Engineer: The target is AmmeMemoRadiSam system protein A, from bacteria, possibly just one domain of it. The site is made largely of loops, with some helix and strand, and our binder is a 64-residue minibinder with three helices.

Target sequence: MDAIGSQALWLARQSVEYYVRSQALLPPPTDPPPLLRDPGAAFVTLRLGKALRGCIGTLGPTKPTLAHEIMANAVAAASSDPRFPPVAPSELVVLLYEVDILGALEPIPDEGHLDPDQYGVVVEAGGRRGVLLPAIEGVTTPSQQVAIAKSKALIRPSQAVTLYRFTVTRFREEGE

Starting binder: QEELSEEEVFDEIMEMREEYRKAIRKARKAGSYDEQQKIIKEFEEKFKGIPSFDLFLLIYLKLP

Predicted structure:
Amino acid sequence: MDAIGSQALWLARQSVEYYVRSQALLPPPTDPPPLLRDPGAAFVTLRLGKALRGCIGTLGPTKPTLAHEIMANAVAAASSDPRFPPVAPSELVVLLYEVDILGALEPIPDEGHLDPDQYGVVVEAGGRRGVLLPAIEGVTTPSQQVAIAKSKALIRPSQAVTLYRFTVTRFREEGE
Amino acid sequence: QEELSEEEVFDEIMEMREEYRKAIRKARKAGSYDEQQKIIKEFEEKFKGIPSFDLFLLIYLKLP
Repeated sequence: MDAIGSQALWLARQSVEYYVRSQALLPPPTDPPPLLRDPGAAFVTLRLGKALRGCIGTLGPTKPTLAHEIMANAVAAASSDPRFPPVAPSELVVLLYEVDILGALEPIPDEGHLDPDQYGVVVEAGGRRGVLLPAIEGVTTPSQQVAIAKSKALIRPSQAVTLYRFTVTRFREEGE
Repeated sequence: QEELSEEEVFDEIMEMREEYRKAIRKARKAGSYDEQQKIIKEFEEKFKGIPSFDLFLLIYLKLP
């Protein structure tokens, strides 16, 4: 794993562990590593073995630095994902971290510009946005990718959507 | 046995999503990990026979 991946995963883990143990936020670094210094978008995914435990991300920068973005999303994934109860202290020793750093969103005219192995998708309609990351097991066609993203955003199958694609640089901890 | 339309599948998933959100809100109020897990399992037992249940799990619980 390269230096940026190690730094990103370390920040996510430290942010979650500090928050769960102390109920306080770890302050973002004042001088972050060079590759995490610029604003950026990231998703942080937490897993127990292969099972999803939480995932929160942003599609554009909302913090001054990518380091801060990762840290904020990591805490949100552990504490504020509405699909799960907050991470308990007893879970920390077995928790696995993934960080996806997003490239720019690119508008596309149709599904023919998607490839689920290369690109994530954003679907948008009526103020709702759905996101599906690239290279997800079980998601193999553009049509499937779009249908899932629409369902996640509560967009009816018959509703037309605006489409975007994006790449990620994915870093994940290896499980046992 | 009749296949559900895409719109009928959507409606089933939305109903399960709302019931799941209720279960999670209840679980967030529970005092122990075991109580939280019991509440989540009760949801699963209630809905496991619904045709769109596995798709609901995929979309909302397995996929980030």

Analyst: The structures and binding effects are all predictions, so they may be mistaken. Binder helix 1 runs from the target's L154–S158 stretch to its S79–P86 region. Helix 2 meets target P85, while helix 3 and the tail lie against target R83, I136, I148 and K152.

Engineer: Take D11V with I24L, both in helix 1. D11 forms a salt bridge with target R156, and I24 packs against target R83 and F84.

Analyst: The pair is predicted to weaken binding, so the starting binder remains the parent sequence. V11 has no steady contact. L24 adds target P85, but binder R28 loses hydrogen bonds to the target backbone at S79 and D81. The lost polar contacts probably outweigh the extra packing.

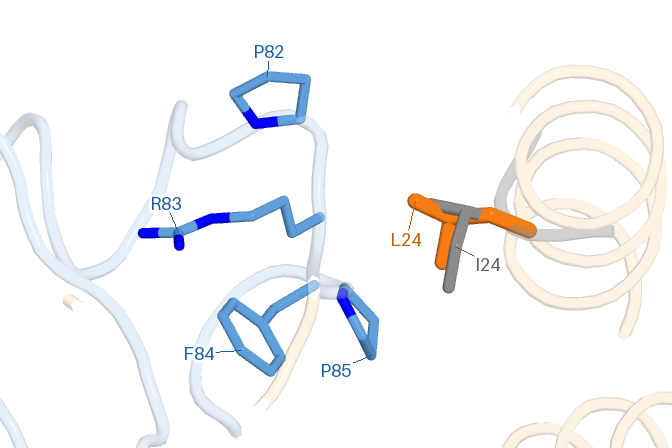
I24L beside target P82, R83, F84 and P85, with the old side chain gray, the new one orange and target residues blue. Dashes in these pictures mark polar contacts in a single prediction; the text goes by what most predictions agree on, which may be fewer bonds.

Engineer: What about E7Q, I24F and L63F? E7 pairs with target R156 and hydrogen-bonds to S158. I24 lies on target R83 and F84, and L63, in the tail, on target I136, V139 and I148.

Analyst: That is a large predicted loss, with no reliable placement of the binder. Removing a charge or crowding two aliphatic positions with rings could each be responsible.

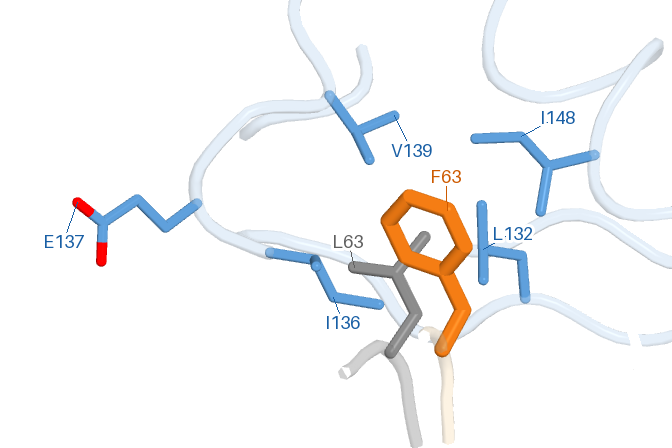
L63F near target L132, I136, V139 and I148.

Engineer: And F10N, A27L and I59V? F10 covers target L154 through P157, A27 grazes target P85, and I59 in helix 3 rests on target I148 and S151.

Analyst: It scores far below the parent sequence, and the binding arrangement is uncertain. Small, polar asparagine seems a poor substitute for F10's broad nonpolar face, though the other edits may contribute.

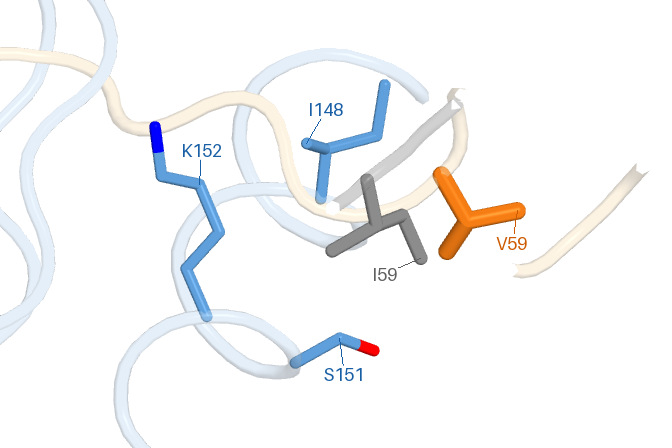
I59V laid onto the parent sequence's pose, near target I148, S151 and K152.

Engineer: Consider Y33H with Y60F. Y33 in helix 2 only brushes target E91, and Y60 hydrogen-bonds to target R83 through its backbone.

Analyst: These are predicted to strengthen binding, and both enter the parent sequence. H33 sits against target A88 and E91. F60 keeps the backbone bond and adds packing on target K152, whose hydrocarbon stem can suit a ring. Either closer fit could explain the gain.

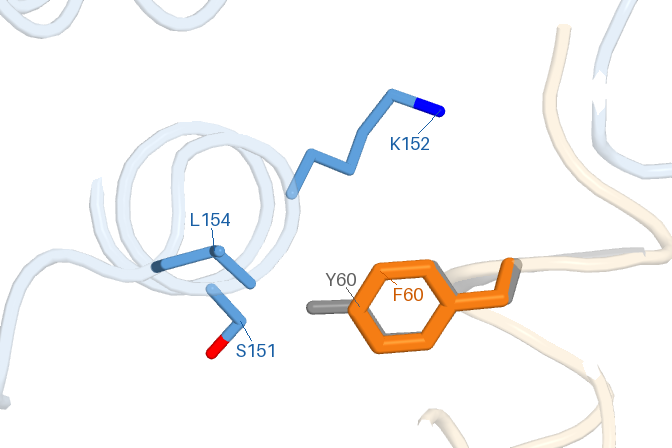
Y60F beside target S151, K152 and L154.

Engineer: How do E2K and H33Y fare? E2, near the N terminus, has no lasting target contact, while H33 touches target A88 and E91.

Analyst: The predicted loss is large, and no dependable complex emerges. The contacts don't explain it, since the starting binder docks with Y33. The charge reversal at position 2 might act indirectly.

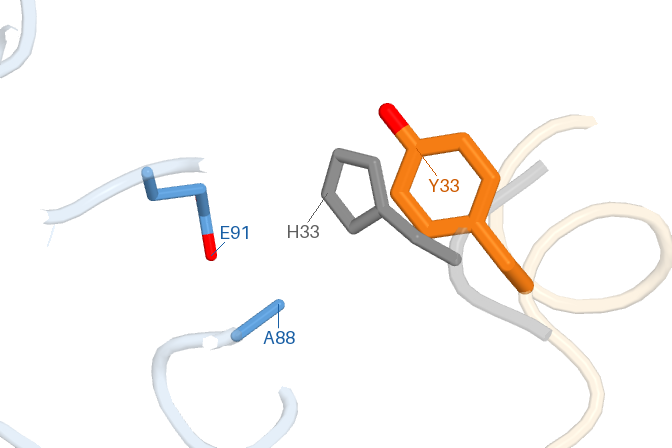
H33Y overlaid on the parent sequence's pose, beside target A88 and E91.

Engineer: What of E44L and L63I? E44 in helix 2 makes no steady target contact. L63 now packs on target V139 and I148, with a backbone bond to R83.

Analyst: This design scores above the parent sequence and replaces it. I63 keeps that bond and contacts target L132, I136 and I148, so its branching may fit this hydrophobic patch better. L44 stays off the interface, but could help through the binder's fold.

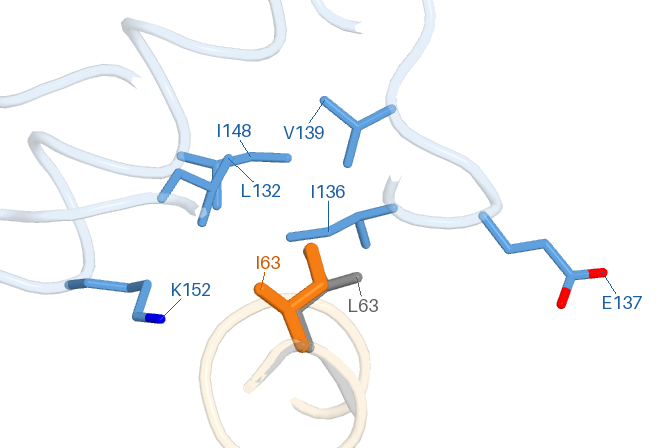
L63I among target L132, I136, V139, I148 and K152.

Engineer: Now I13L with K62E. I13 in helix 1 has no regular target partner, and K62 in helix 3 just reaches target L52.

Analyst: Predicted binding is about unchanged, and neither edit is kept. L13 skims target S151, and E62 skims L52. Binder F60 picks up target S151 while I59 loses K152. Both edited positions seem too peripheral to matter much.

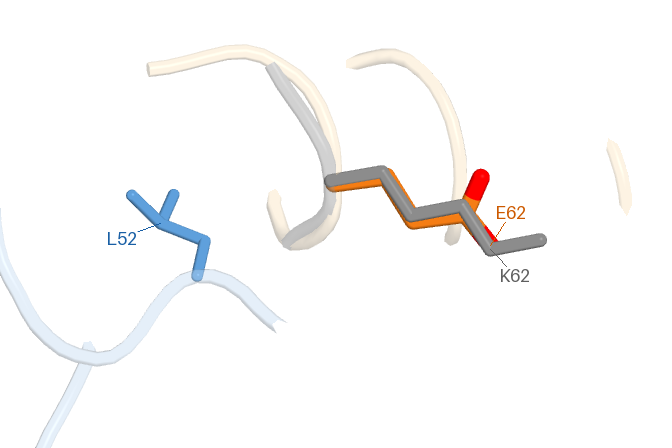
K62E next to target L52.

Engineer: And E6D with R28L, both in helix 1? E6 leans on target P157. R28 hydrogen-bonds to the target backbone at D81 and F84 and lies over P85 and P86.

Analyst: It scores level with the parent sequence, which stays. D6 still meets P157, while L28 retains only P85. Binder I24 loses target F84, but F60 gains a backbone bond to target R83 and P64 reaches target I136. Those gains may offset arginine's hydrogen bonds.

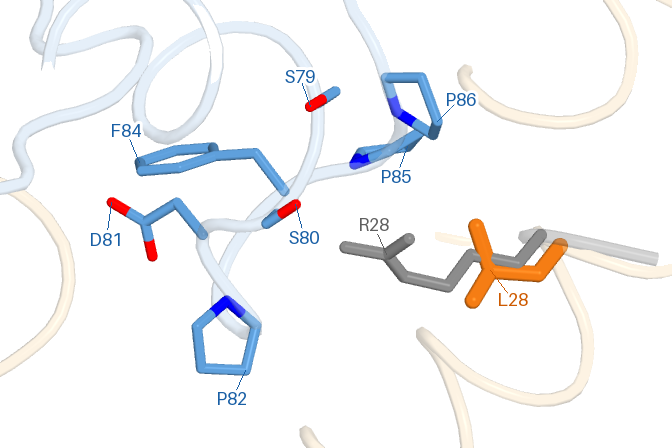
R28L beside target S79, D81, F84, P85 and P86.

Engineer: Suppose we make H33D and P64W. H33 contacts target A88 and E91. The terminal P64 nestles against target T45, L52 and C55, and its backbone bonds to target K152.

Analyst: They are predicted to weaken binding sharply. D33 trades its packing for a hydrogen bond to target S90, and W64 shifts onto target C55, R83 and K152. Binder I40 and I63 lose target P85 and I148, respectively. Tryptophan may displace the tail, and aspartate may be repelled by E91.

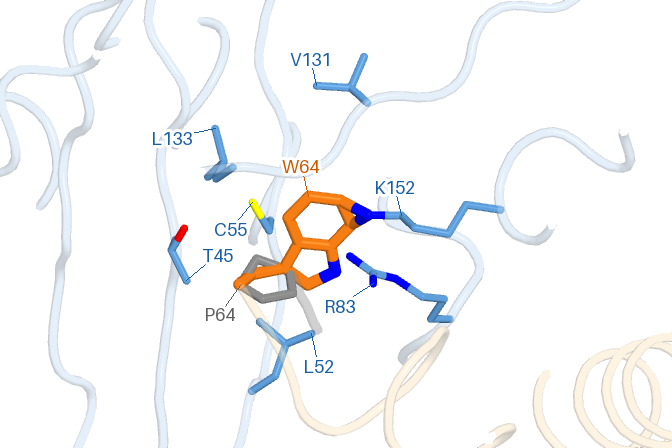
P64W among target T45, L52, C55, R83 and K152.

Engineer: What happens with Y20E and F60W? Y20 in helix 1 packs on target R83 and hydrogen-bonds to its backbone. F60 lies against target K152.

Analyst: The design falls far below the parent sequence in predicted binding. E20 touches R83 but forms neither that bond nor a salt bridge. W60 moves from K152 to R83. Despite some new contacts elsewhere, binder Q36 loses target P85 and I59 loses K152. An unpaired charge or an oversized ring could be the cost.

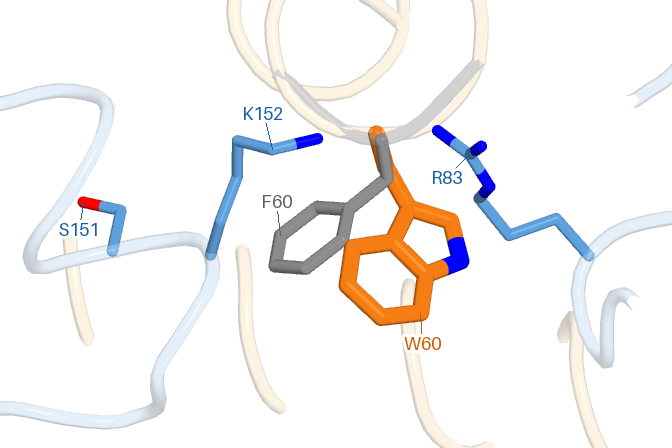
F60W near target R83, S151 and K152.

Engineer: How about F10L, Y20E and L61F? F10 spans target L154 to P157, Y20 engages target R83, and L61 in helix 3 lightly touches target L52, R83 and F84.

Analyst: Another large predicted loss, this time without a trustworthy pose. Y20E is a suspect again, and leucine may cover too little of F10's patch.

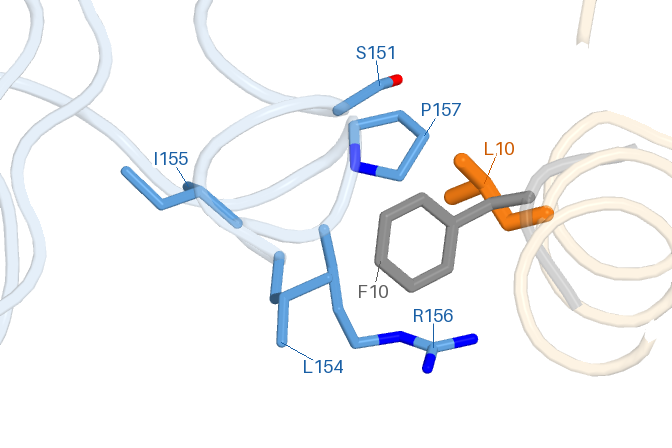
F10L placed on the parent sequence's pose, near target L154, I155, R156 and P157.

Engineer: And F10L with P64I? F10 covers that same stretch, and P64 sits on target T45, L52 and C55.

Analyst: This scores far below the parent sequence, with no convincing docking. Every design replacing F10 or P64 has fared badly, suggesting that the aromatic face and compact proline matter, although neither is changed alone.

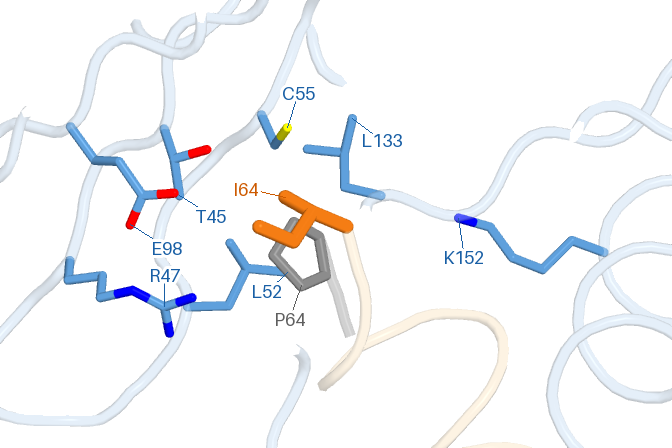
P64I near target T45, L52, C55 and K152.

Engineer: Take H33Y with F60Y, restoring both starting tyrosines. H33 rests on target A88 and E91, and F60 on target K152.

Analyst: There is no appreciable predicted change, so H33 and F60 stay. Both tyrosines keep the packing, with Y33 adding a hydrogen bond to E91 and Y60 one to the target backbone at S151. The earlier advantage of H33 and F60 apparently depends on context. Y33's tolerance here also casts suspicion on E2K in that earlier pair.

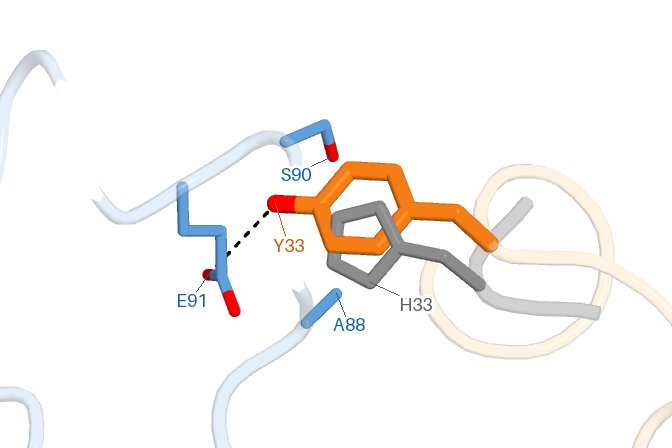
H33Y beside target A88, S90 and E91.

Engineer: What do E6M, R21S and I59K do? E6 touches target P157, R21 in helix 1 grazes target P82, and I59 packs against target I148, S151 and K152.

Analyst: They bring a predicted loss. M6 keeps P157, and S21 has no steady contact. K59 keeps I148 and S151 and hydrogen-bonds to the latter, but loses K152. A positive charge near that lysine and hydrophobic I148 may be unfavorable.

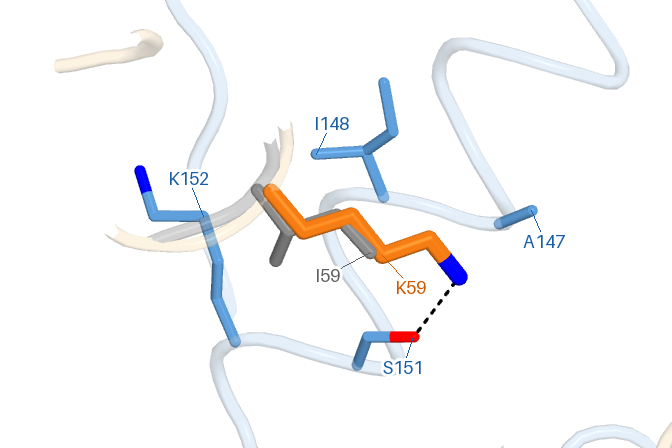
I59K near target I148, S151 and K152.

Engineer: And F60Q with I63R? F60 lies on target K152. I63 occupies the target's L132, I136 and I148 patch, with a backbone bond to R83.

Analyst: The combination is predicted to weaken binding greatly. Q60 moves to R83. R63 leaves L132 and I148 and forms salt bridges with target E98 and D100, but also approaches positively charged target R47 and R170. Binder P64 loses target T45. The bridges probably cannot repay the repulsion and lost hydrophobic packing.

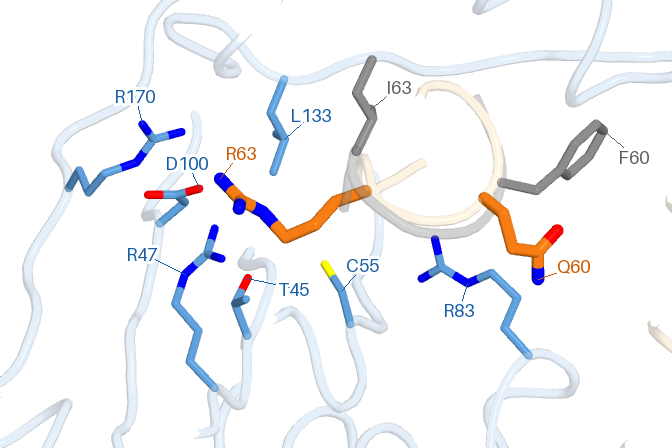
I63R and F60Q, with the old binder laid onto the new pose, near target R47, R83, D100 and R170.

Engineer: Consider I24V, R28Y and I63L. I24 contacts target R83 and F84. R28 bonds to the target backbone at D81 and F84 and covers P85 and P86. I63 meets target L132, I136 and I148.

Analyst: This scores below the parent sequence. V24 keeps its partners, L63 keeps its own and adds target V139, and Y28 retains only P86. Since the R28L design tolerates losing those hydrogen bonds, tyrosine's shape or a poorer fit at 24 or 63 may matter more.

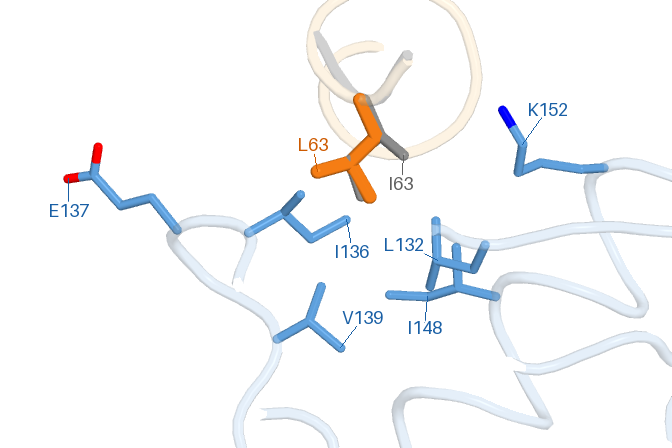
I63L among target L132, I136, V139 and I148.

Engineer: What about Y20L, I40V and K62E? Y20 packs on target R83 and bonds to its backbone, I40 in helix 2 touches target P85, and K62 brushes target L52.

Analyst: That is a predicted gain, and all three are kept. Each retains its partner, though L20 gives up the hydrogen bond. Binder I24 gains target P82 and P85, and R28 bonds to the target backbone at S79, while I59 loses packing on target K152. The smaller side chains may let this target region settle closer, which seems likelier than an effect of K62E, given its earlier neutral design.

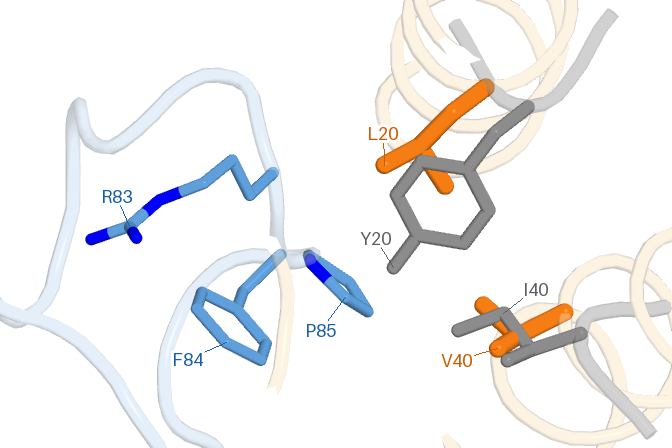
Y20L and I40V beside target R83, F84 and P85.

Engineer: Which design is best overall?

Analyst: That last one, carrying Y20L, Y33H, I40V, E44L, Y60F, K62E and L63I. It scores far above the start, and its interface is predicted with confidence.

Final binder: QEELSEEEVFDEIMEMREELRKAIRKARKAGSHDEQQKIVKEFLEKFKGIPSFDLFLLIFLEIP

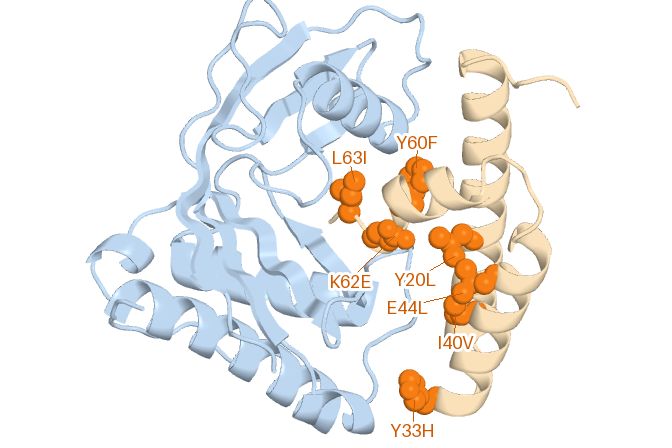
The whole final complex, with the target pale blue, the binder pale orange and side chains that differ from the start as orange spheres.

Engineer: So what does this target want from a binder?

Analyst: With the caution that every edit comes in a group, the predictions favor aromatic F10 over target L154–P157, with acidic E7 and D11 pairing with target R156. Around target R83–P86, they favor modest aliphatic residues: L20, I24 and V40. R28 bonds to the target backbone there but appears replaceable by leucine. Histidine or tyrosine suits position 33, beside target E91.

At the other end of the binder, they favor I59 against target I148, phenylalanine or tyrosine at 60 against target K152, I63 in the target's hydrophobic patch, and compact P64 on target T45, L52 and C55. They argue against shrinking F10, losing the acids near R156, placing acids at 20 or 33, placing positive charges at 59 or 63, and adding bulk at 60, 63 or 64.